# A nanobody against an Acidobacteriota FecR domain protein

The target is a FecR domain-containing protein from unclassified Acidobacteriota, possibly just one domain of it: MTSIQPATVPSAAVLSTWQSHTWDNGISLTQVSALDRVFVRTRNSLYEIIVSSPASGDVLVRGGEFFPEFTSARVAGATLGGSFLKLRSIHVGFRLELSLGQSFVLTSPVERIDVATDVSVSG

The starting binder is a nanobody: QVQLQESGGGLVQAGGSLRLSCAASGTIGKGDELGWYRQAPGKEREFVAAISWDGDTKYADSVKGRFTISRDNAKNTVYLQMNSLKPEDTAVYYCAVTRRPRNSDVIIYYWGQGTQVTVSS

Predicted starting complex, target first:
């Protein structure tokens, strides 16, 4: 199992730190295949994410108390709780923001990301 | 589940007043904060005002003394009274609930669809 280690984060209040951040301790959903599974361990919970559409960030998410069953959502991105958002990505040290239509859910900071690549089906 | 429906927006001349309303469906508890945010075209969302269950209020500096947030617990409704309106108050105004569930991993934001406020000079 491959995991991504903790990294430094930019300041939530300073845009220039976001622009200069290297973004190398996480994943972009555009880099995964449809139906890949992403396991996101936060400070307080474990989330299982099935990527429905990498391009739009549509997923099914289950985990923690808030998602007892797989629920349709969109990965909005990585954030520190302020205005800034790294779109359609999940990064260690950041909160995961999920869109559920007219509501948004922010997790506690992500501590570990494991990607399970499904190679069992080949054409 | 919390659903929010804003009303009361419109076109008003500078110096005028509007009262926004937001009806909330579902359960609103002591840990929930009700508030108003606004977003003008091409700008980020801006905090406007918030009110706690206990009635404590917070306001952005740009609206202090002109705007008043209030709530009616019997109607599950939050209001924003906007006086002395200025052209820079022009924006879509969103009602919001911020929920911080006890011992939970998550912070939940519920938003309405927004109501347009346009202040002409």
């Amino acid at each position: 199992m491959t995991s991504i280690q903790p990294a430094t984060v930019p300041s939530a209040a300073v845009l220039s730190t976001w622009q200069s951040h290297t973004w190398d301790n996480g994943i972009s959903l555009t880099q995964v295949s449809a139906l890949d599974r992403v396991f996101v361990r936060t400070r307080n919970s474990l989330y299982e994410i099935i990527v429905s559409s990498p391009a739009s960030g549509d997923v099914l998410v289950r985990g923690g108390e808030f998602f007892p069953e797989f629920t349709s959502a969109r990965v909005a991105g990585a954030t520190l709780g302020g205005s800034f958002l790294k779109l359609r990505s999940i990064h260690v040290g950041f909160r995961l923001e999920l869109s559920l239509g007219q509501s948004f859910v922010l997790t506690s900071p992500v501590e570990r990301i494991d990607v399970a690549t499904d190679v069992s089906v080949s054409g | 589940q919390v659903q929010l429906q804003e009303s009361g927006g419109g076109l008003v001349q500078a110096g005028g007043s509007l009262r926004l309303s937001c009806a909330a469906s579902g359960t609103i508890g002591k840990g929930d904060e009700l508030g108003w945010y606004r977003q003008a075209p091409g700008k980020e969302r801006e905090f406007v005002a918030a009110i706690s269950w206990d009635g404590d209020t917070k306001y952005a500096d740009s609206v202090k003394g002109r705007f008043t947030i209030s709530r009616d617990n019997a109607k599950n409704t939050v209001y924003l009274q906007m006086n002395s309106l200025k052209p820079e108050d022009t924006a879509v105004y969103y009602c919001a609930v911020t929920r911080r569930p006890r011992n939970s991993d998550v912070i939940i934001y519920y938003w309405g669809q927004g109501t347009q406020v346009t202040v002409s000079s």

The nanobody's CDR3 lies along target residues 102 to 108, pairing backbone to backbone like an extra strand, with target F66 alongside. Each chain is numbered sequentially, without an antibody scheme. All structures and outcomes are computed, not measured: binding effects are predicted by scoring modelled interfaces. Each mutant is built on the best design so far, the incumbent, and compared with it.

## CDR3 and the neighbouring loops

Q: What happens with P to A at position 101, R to S at 102 and I to A at 107, all in CDR3?

A: The mutant scores far below the incumbent and has no reliable pose. Binder P101 and R102 make no lasting contact, whereas I107 pairs with the backbone of target L106. Alanine can form that bond too, but favors strands less than isoleucine, which may matter.

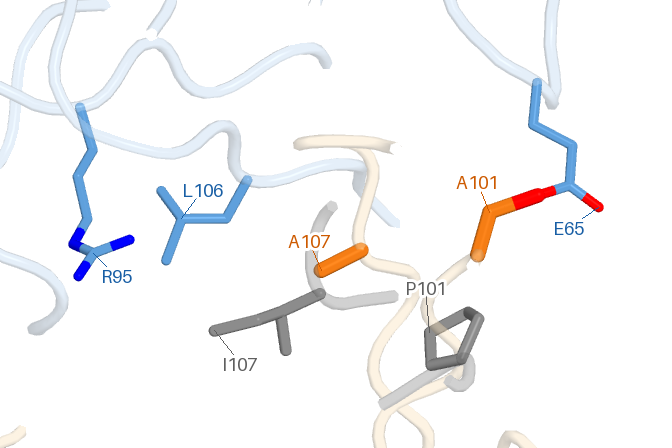
I107A and P101A near target E65, R95 and L106, with old side chains gray, new ones orange and target residues blue. In every panel, a dashed line is a polar contact in that particular model; the text follows the consensus of the predictions, so the two can differ.

Q: And D to S at position 56 in CDR2, with P to A at 101 and I to A at 107?

A: This also scores far below, with no dependable placement. Binder D56 has no steady target contact, so suspicion again falls on the paired I107, without proof.

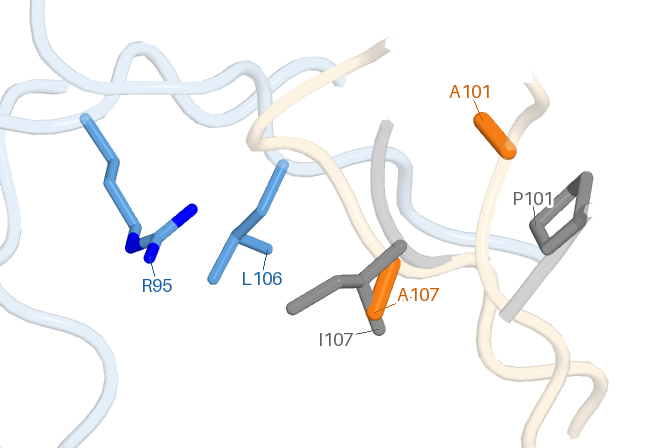
I107A and P101A overlaid near target R95 and L106.

Q: How do D to H at position 105, I to W at 107 and Y to I at 109 fare?

A: They score far below the incumbent, and the pose becomes uncertain. Binder D105 hydrogen-bonds to target T42, N44, Y47 and S108, a polar cluster that histidine may fit poorly. Binder Y109 pairs with target F104 and rests against it and L106, so all three mutations alter contacting residues.

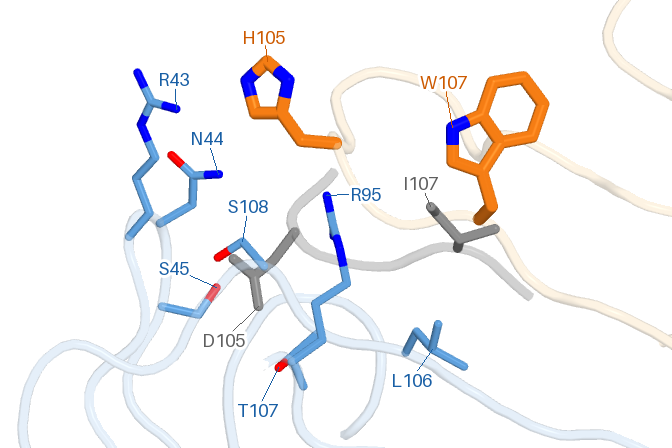
D105H and I107W overlaid near target N44, S45, L106 and S108.

Q: What about N to L at position 103, I to F at 107 and Y to F at 110?

A: Scoring far below, this mutant has no convincing pose. Binder N103 only grazes target E65, and phenylalanine keeps the ring that Y110 lays on target S103. Losing the strand-favoring I107 is a plausible cause.

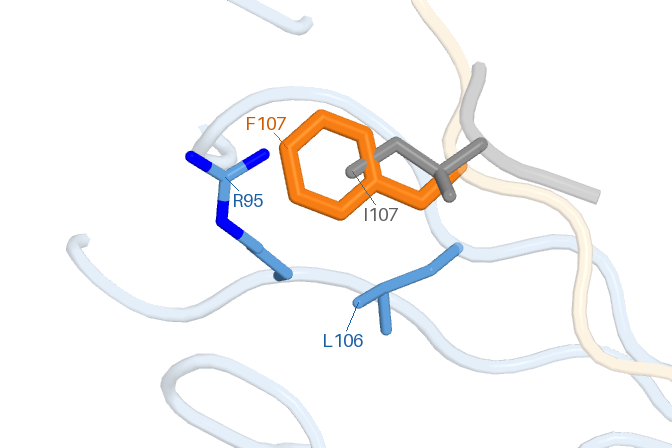
I107F near target R95 and L106.

Q: What follows from K to S at position 30 in CDR1, V to A at 106 and Y to F at 109?

A: The result scores far below and cannot be placed reliably. Binder K30 has no lasting contact, V106 packs against target F66, V105 and L106, and Y109 loses only a hydroxyl. The contacts do not single out a cause.

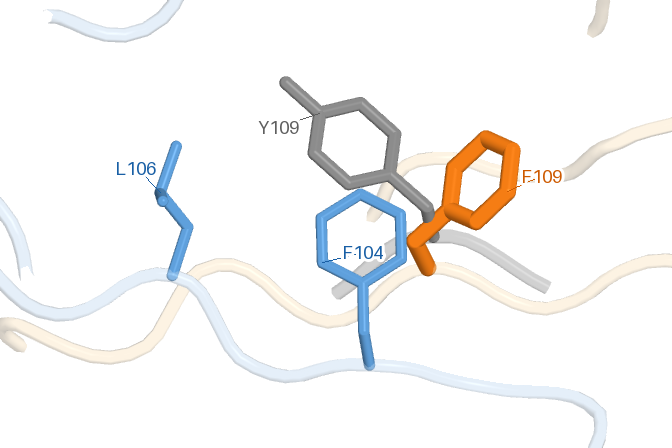
Y109F near target F104 and L106.

Q: And G to Y at position 29 in CDR1, V to A at 106 and I to L at 107?

A: Again the mutant scores far below, without a trustworthy pose. Binder G29 makes no steady contact. Leucine is as hydrophobic as I107 but does not branch next to the backbone, so strand shape may be at issue.

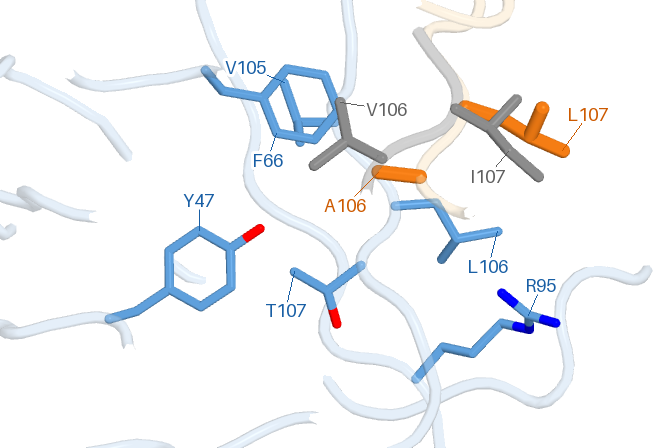
V106A and I107L near target F66, V105 and L106.

## The end of CDR3

Q: What comes of I to V at position 108, Y to S at 109 and Y to S at 110?

A: The trio scores far below the incumbent, and no clear pose emerges. These binder residues cover target F66, F104 and S103 respectively, and shrinking all three together may remove too much packing.

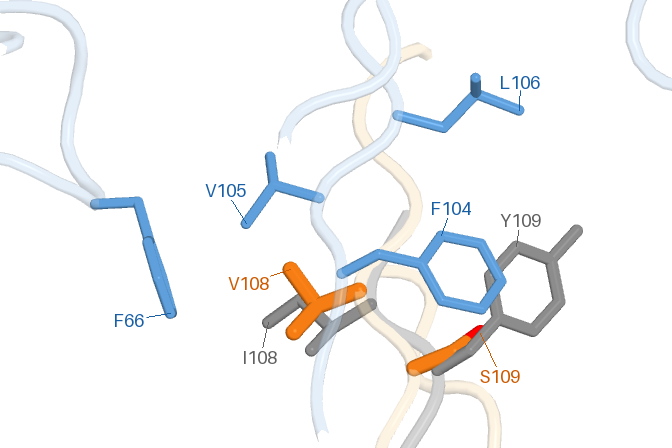
Y109S and I108V near target F66, F104, V105 and L106.

Q: What of I to Y at position 108, Y to L at 109 and Y to H at 110?

A: These too score far below, leaving the placement unresolved. Keeping substantial side chains is not enough; perhaps tyrosine at 108 is too bulky beside target F66.

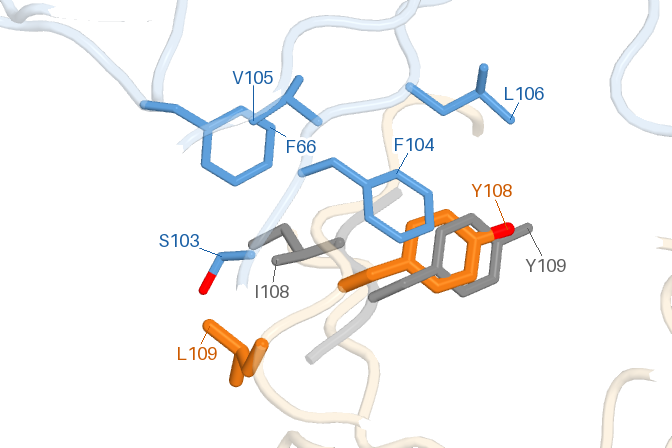
I108Y and Y109L near target F66, S103 and F104.

Q: How about R to F at position 100 in CDR3, I to K at 108 and Y to P at 109?

A: The mutant scores far below and lacks a credible pose. Binder R100 has no steady contact. Lysine would bring charge to hydrophobic target F66, and proline lacks the backbone NH used in strand pairing, here with target F104. Either could hurt.

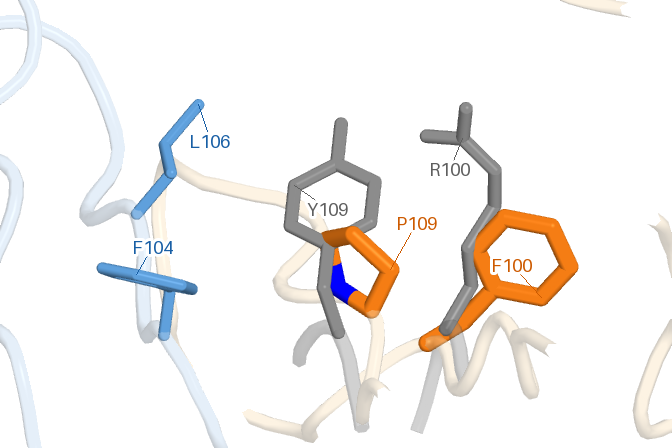
Y109P and R100F overlaid near target F104 and L106.

Q: And D to G at position 105, Y to I at 109 and Y to Q at 110?

A: This set scores far below, with no settled pose. Glycine cannot make D105's side-chain hydrogen bonds, and both binder rings over target S103 and F104 go too. Their separate costs are unknown.

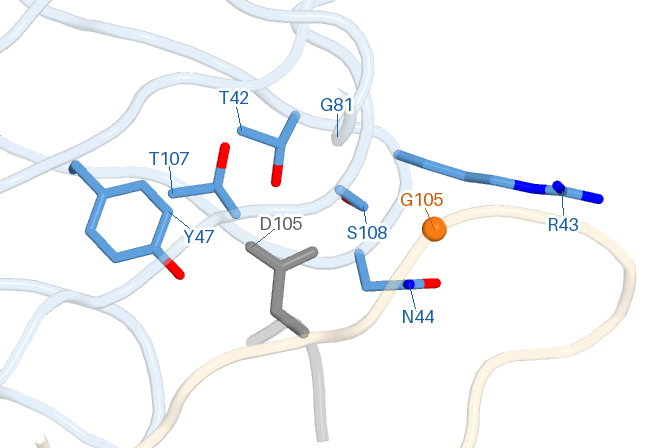
D105G overlaid near target T42, N44, Y47 and S108.

## The middle of CDR3

Q: What happens with P to A at position 101, R to S at 102 and V to A at 106?

A: The mutant scores above the incumbent and replaces it. The pose shifts: binder A101 now packs on target E65 and F66, and S102 hydrogen-bonds to E65. Of V106's partners, A106 keeps only target F66. Binder N103 gains a hydrogen bond to target N44, while D105 gains one to target S45 but loses some contact with Y47 and S108.

Smaller side chains may let the loop settle closer. The first mutant differs only in having alanine at 107 instead of 106, so the choice of which residue to trim matters.

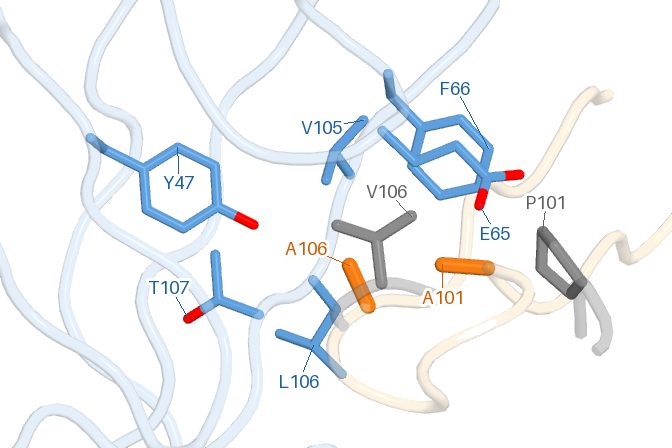
V106A and P101A near target E65, F66, V105 and L106.

Q: How do R to Y at position 100, D to E at 105 and Y to F at 110 fare?

A: They score below the new incumbent. Binder position 100 still only brushes target F66, and F110 still packs on target S103. The longer E105 keeps the charge but loses aspartate's hydrogen bonds. Nothing comparable replaces them, only some packing by binder I107 and Y109 on target L106, which may explain the drop.

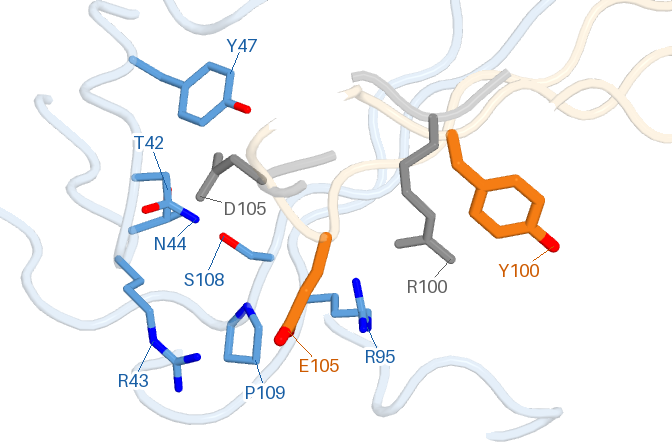
D105E and R100Y near target T42, N44, Y47 and S108.

Q: What about A to P at position 101, S to P at 102 and N to D at 103?

A: The mutant scores far below, and its pose is unreliable. These binder positions hold the new contacts with target E65, F66 and N44. Two prolines may over-stiffen the loop, while aspartate adds negative charge near target E65.

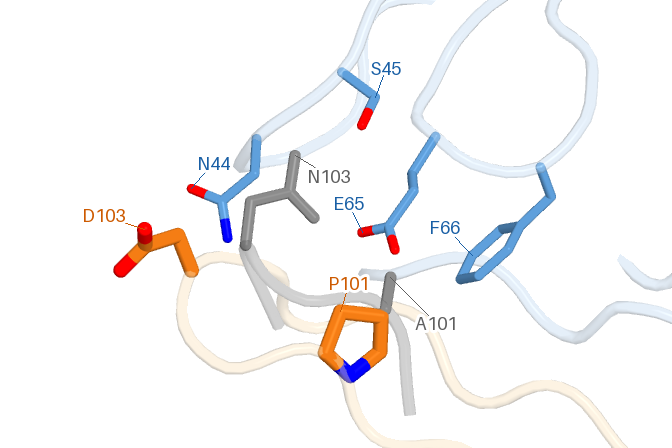
N103D and A101P near target N44, S45, E65 and F66.

## CDR3 and the adjacent framework

Q: What follows from D to N at position 105, I to L at 108 and Y to G at 109?

A: This mutant scores far above the incumbent and takes over, in a shifted pose. Binder N105 leaves aspartate's polar cluster and hydrogen-bonds through its backbone to target R95. Binder L108 stays on target F66, and G109 keeps the backbone pairing with target F104 despite losing the ring.

Binder S102 and N103 lose backbone hydrogen bonds to target E65 and N44, but the framework gains contacts: Y37 with target G82, and E44 with target F84 and L85. That broader interface probably outweighs the losses, though no single mutation can be credited.

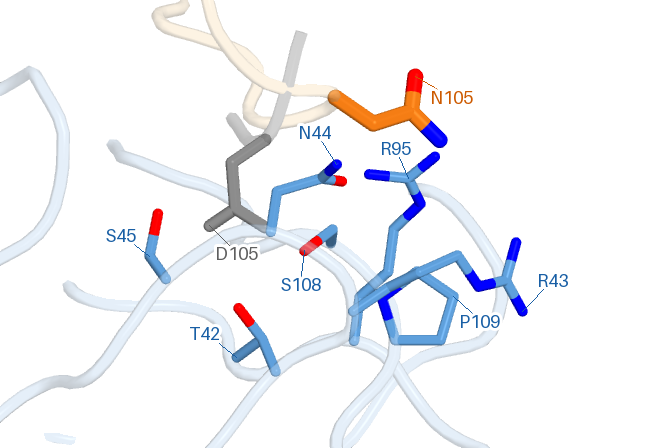
D105N near target T42, N44, R95 and S108.

Q: And A to I at position 101, S to L at 102 and G to D at 109?

A: The mutant scores below the incumbent and adopts a different pose. None of the three new residues holds a steady contact, so binder 101's packing on target F66 and 109's pairing with target F104 are gone. The larger side chains may not fit the previous arrangement.

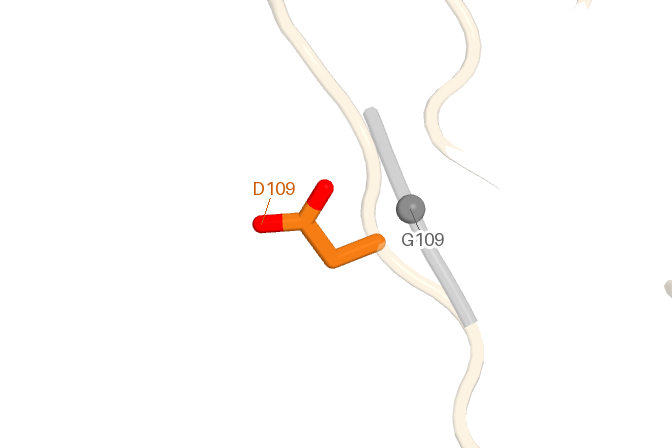
G109D with the two binders superposed and no target residue near enough to draw.

Q: What comes of A to L at position 106, I to T at 107 and G to V at 109?

A: It scores far below, with no dependable pose. Binder A106 sits against target F66 and T107, where leucine may crowd. Threonine keeps I107's branching but offers target L106 a more polar surface, and valine adds bulk beside target F104.

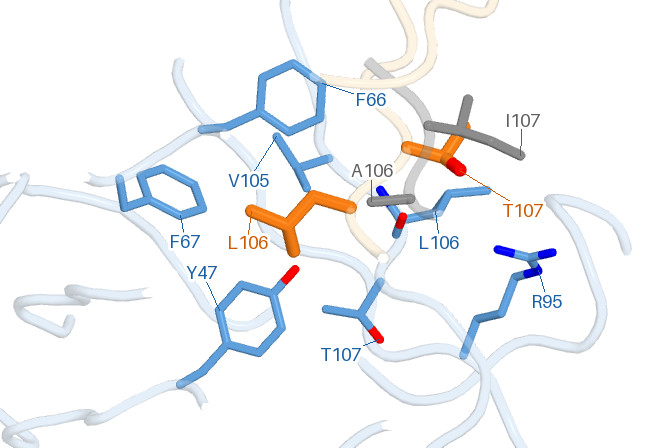
A106L and I107T overlaid near target F66, L106 and T107.

Q: How do A to M at position 101, N to H at 103 and A to L at 106 fare?

A: Together they score far below the incumbent. Binder H103 gains a hydrogen bond to target E65 and L106 adds packing there, but M101 only skims target F66. Binder F47 gains packing on target G82 and S83, while Y37 and E44 lose their contacts with target G82, F84 and L85. Extra loop bulk may be displacing the framework.

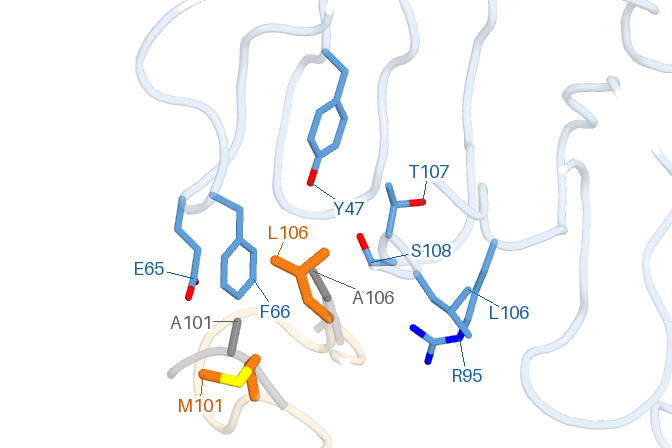
A106L and A101M near target E65, F66 and T107.

## What this target wants

The best design carries A101, S102, N105, A106, L108 and G109. It scores far above the start in predicted binding, with a confidently modelled interface: QVQLQESGGGLVQAGGSLRLSCAASGTIGKGDELGWYRQAPGKEREFVAAISWDGDTKYADSVKGRFTISRDNAKNTVYLQMNSLKPEDTAVYYCAVTRRASNSNAILGYWGQGTQVTVSS

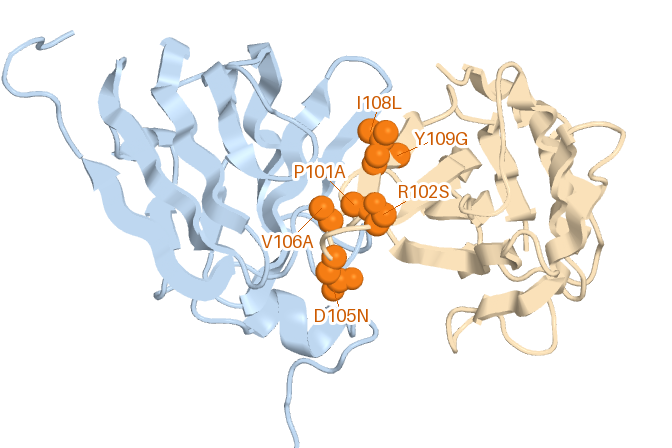
The whole final complex, target pale blue and binder pale orange, with side chains that differ from the start as orange spheres.

The predictions favor a CDR3 whose backbone pairs at binder 107 and 109 with target L106 and F104, continued by framework W111 with target Q102. Keep I107: every mutant replacing it scores far below its incumbent, although always with other mutations. Around target F66, the preferred set is small A101 and A106 plus aliphatic L108. Binder Y110 and W111 lay rings on target S103 and F104, while glycine suffices at 109 and neutral asparagine at 105.

The favored pose also uses the framework. Binder Y37, E44, R45 and F47 meet target residues 82 to 85, E44 hydrogen-bonds to target W18, and R45 forms a salt bridge with target E97. Avoid bulky residues at 101 and 106, proline in the paired strand, and extra loop contacts that come at the framework's expense.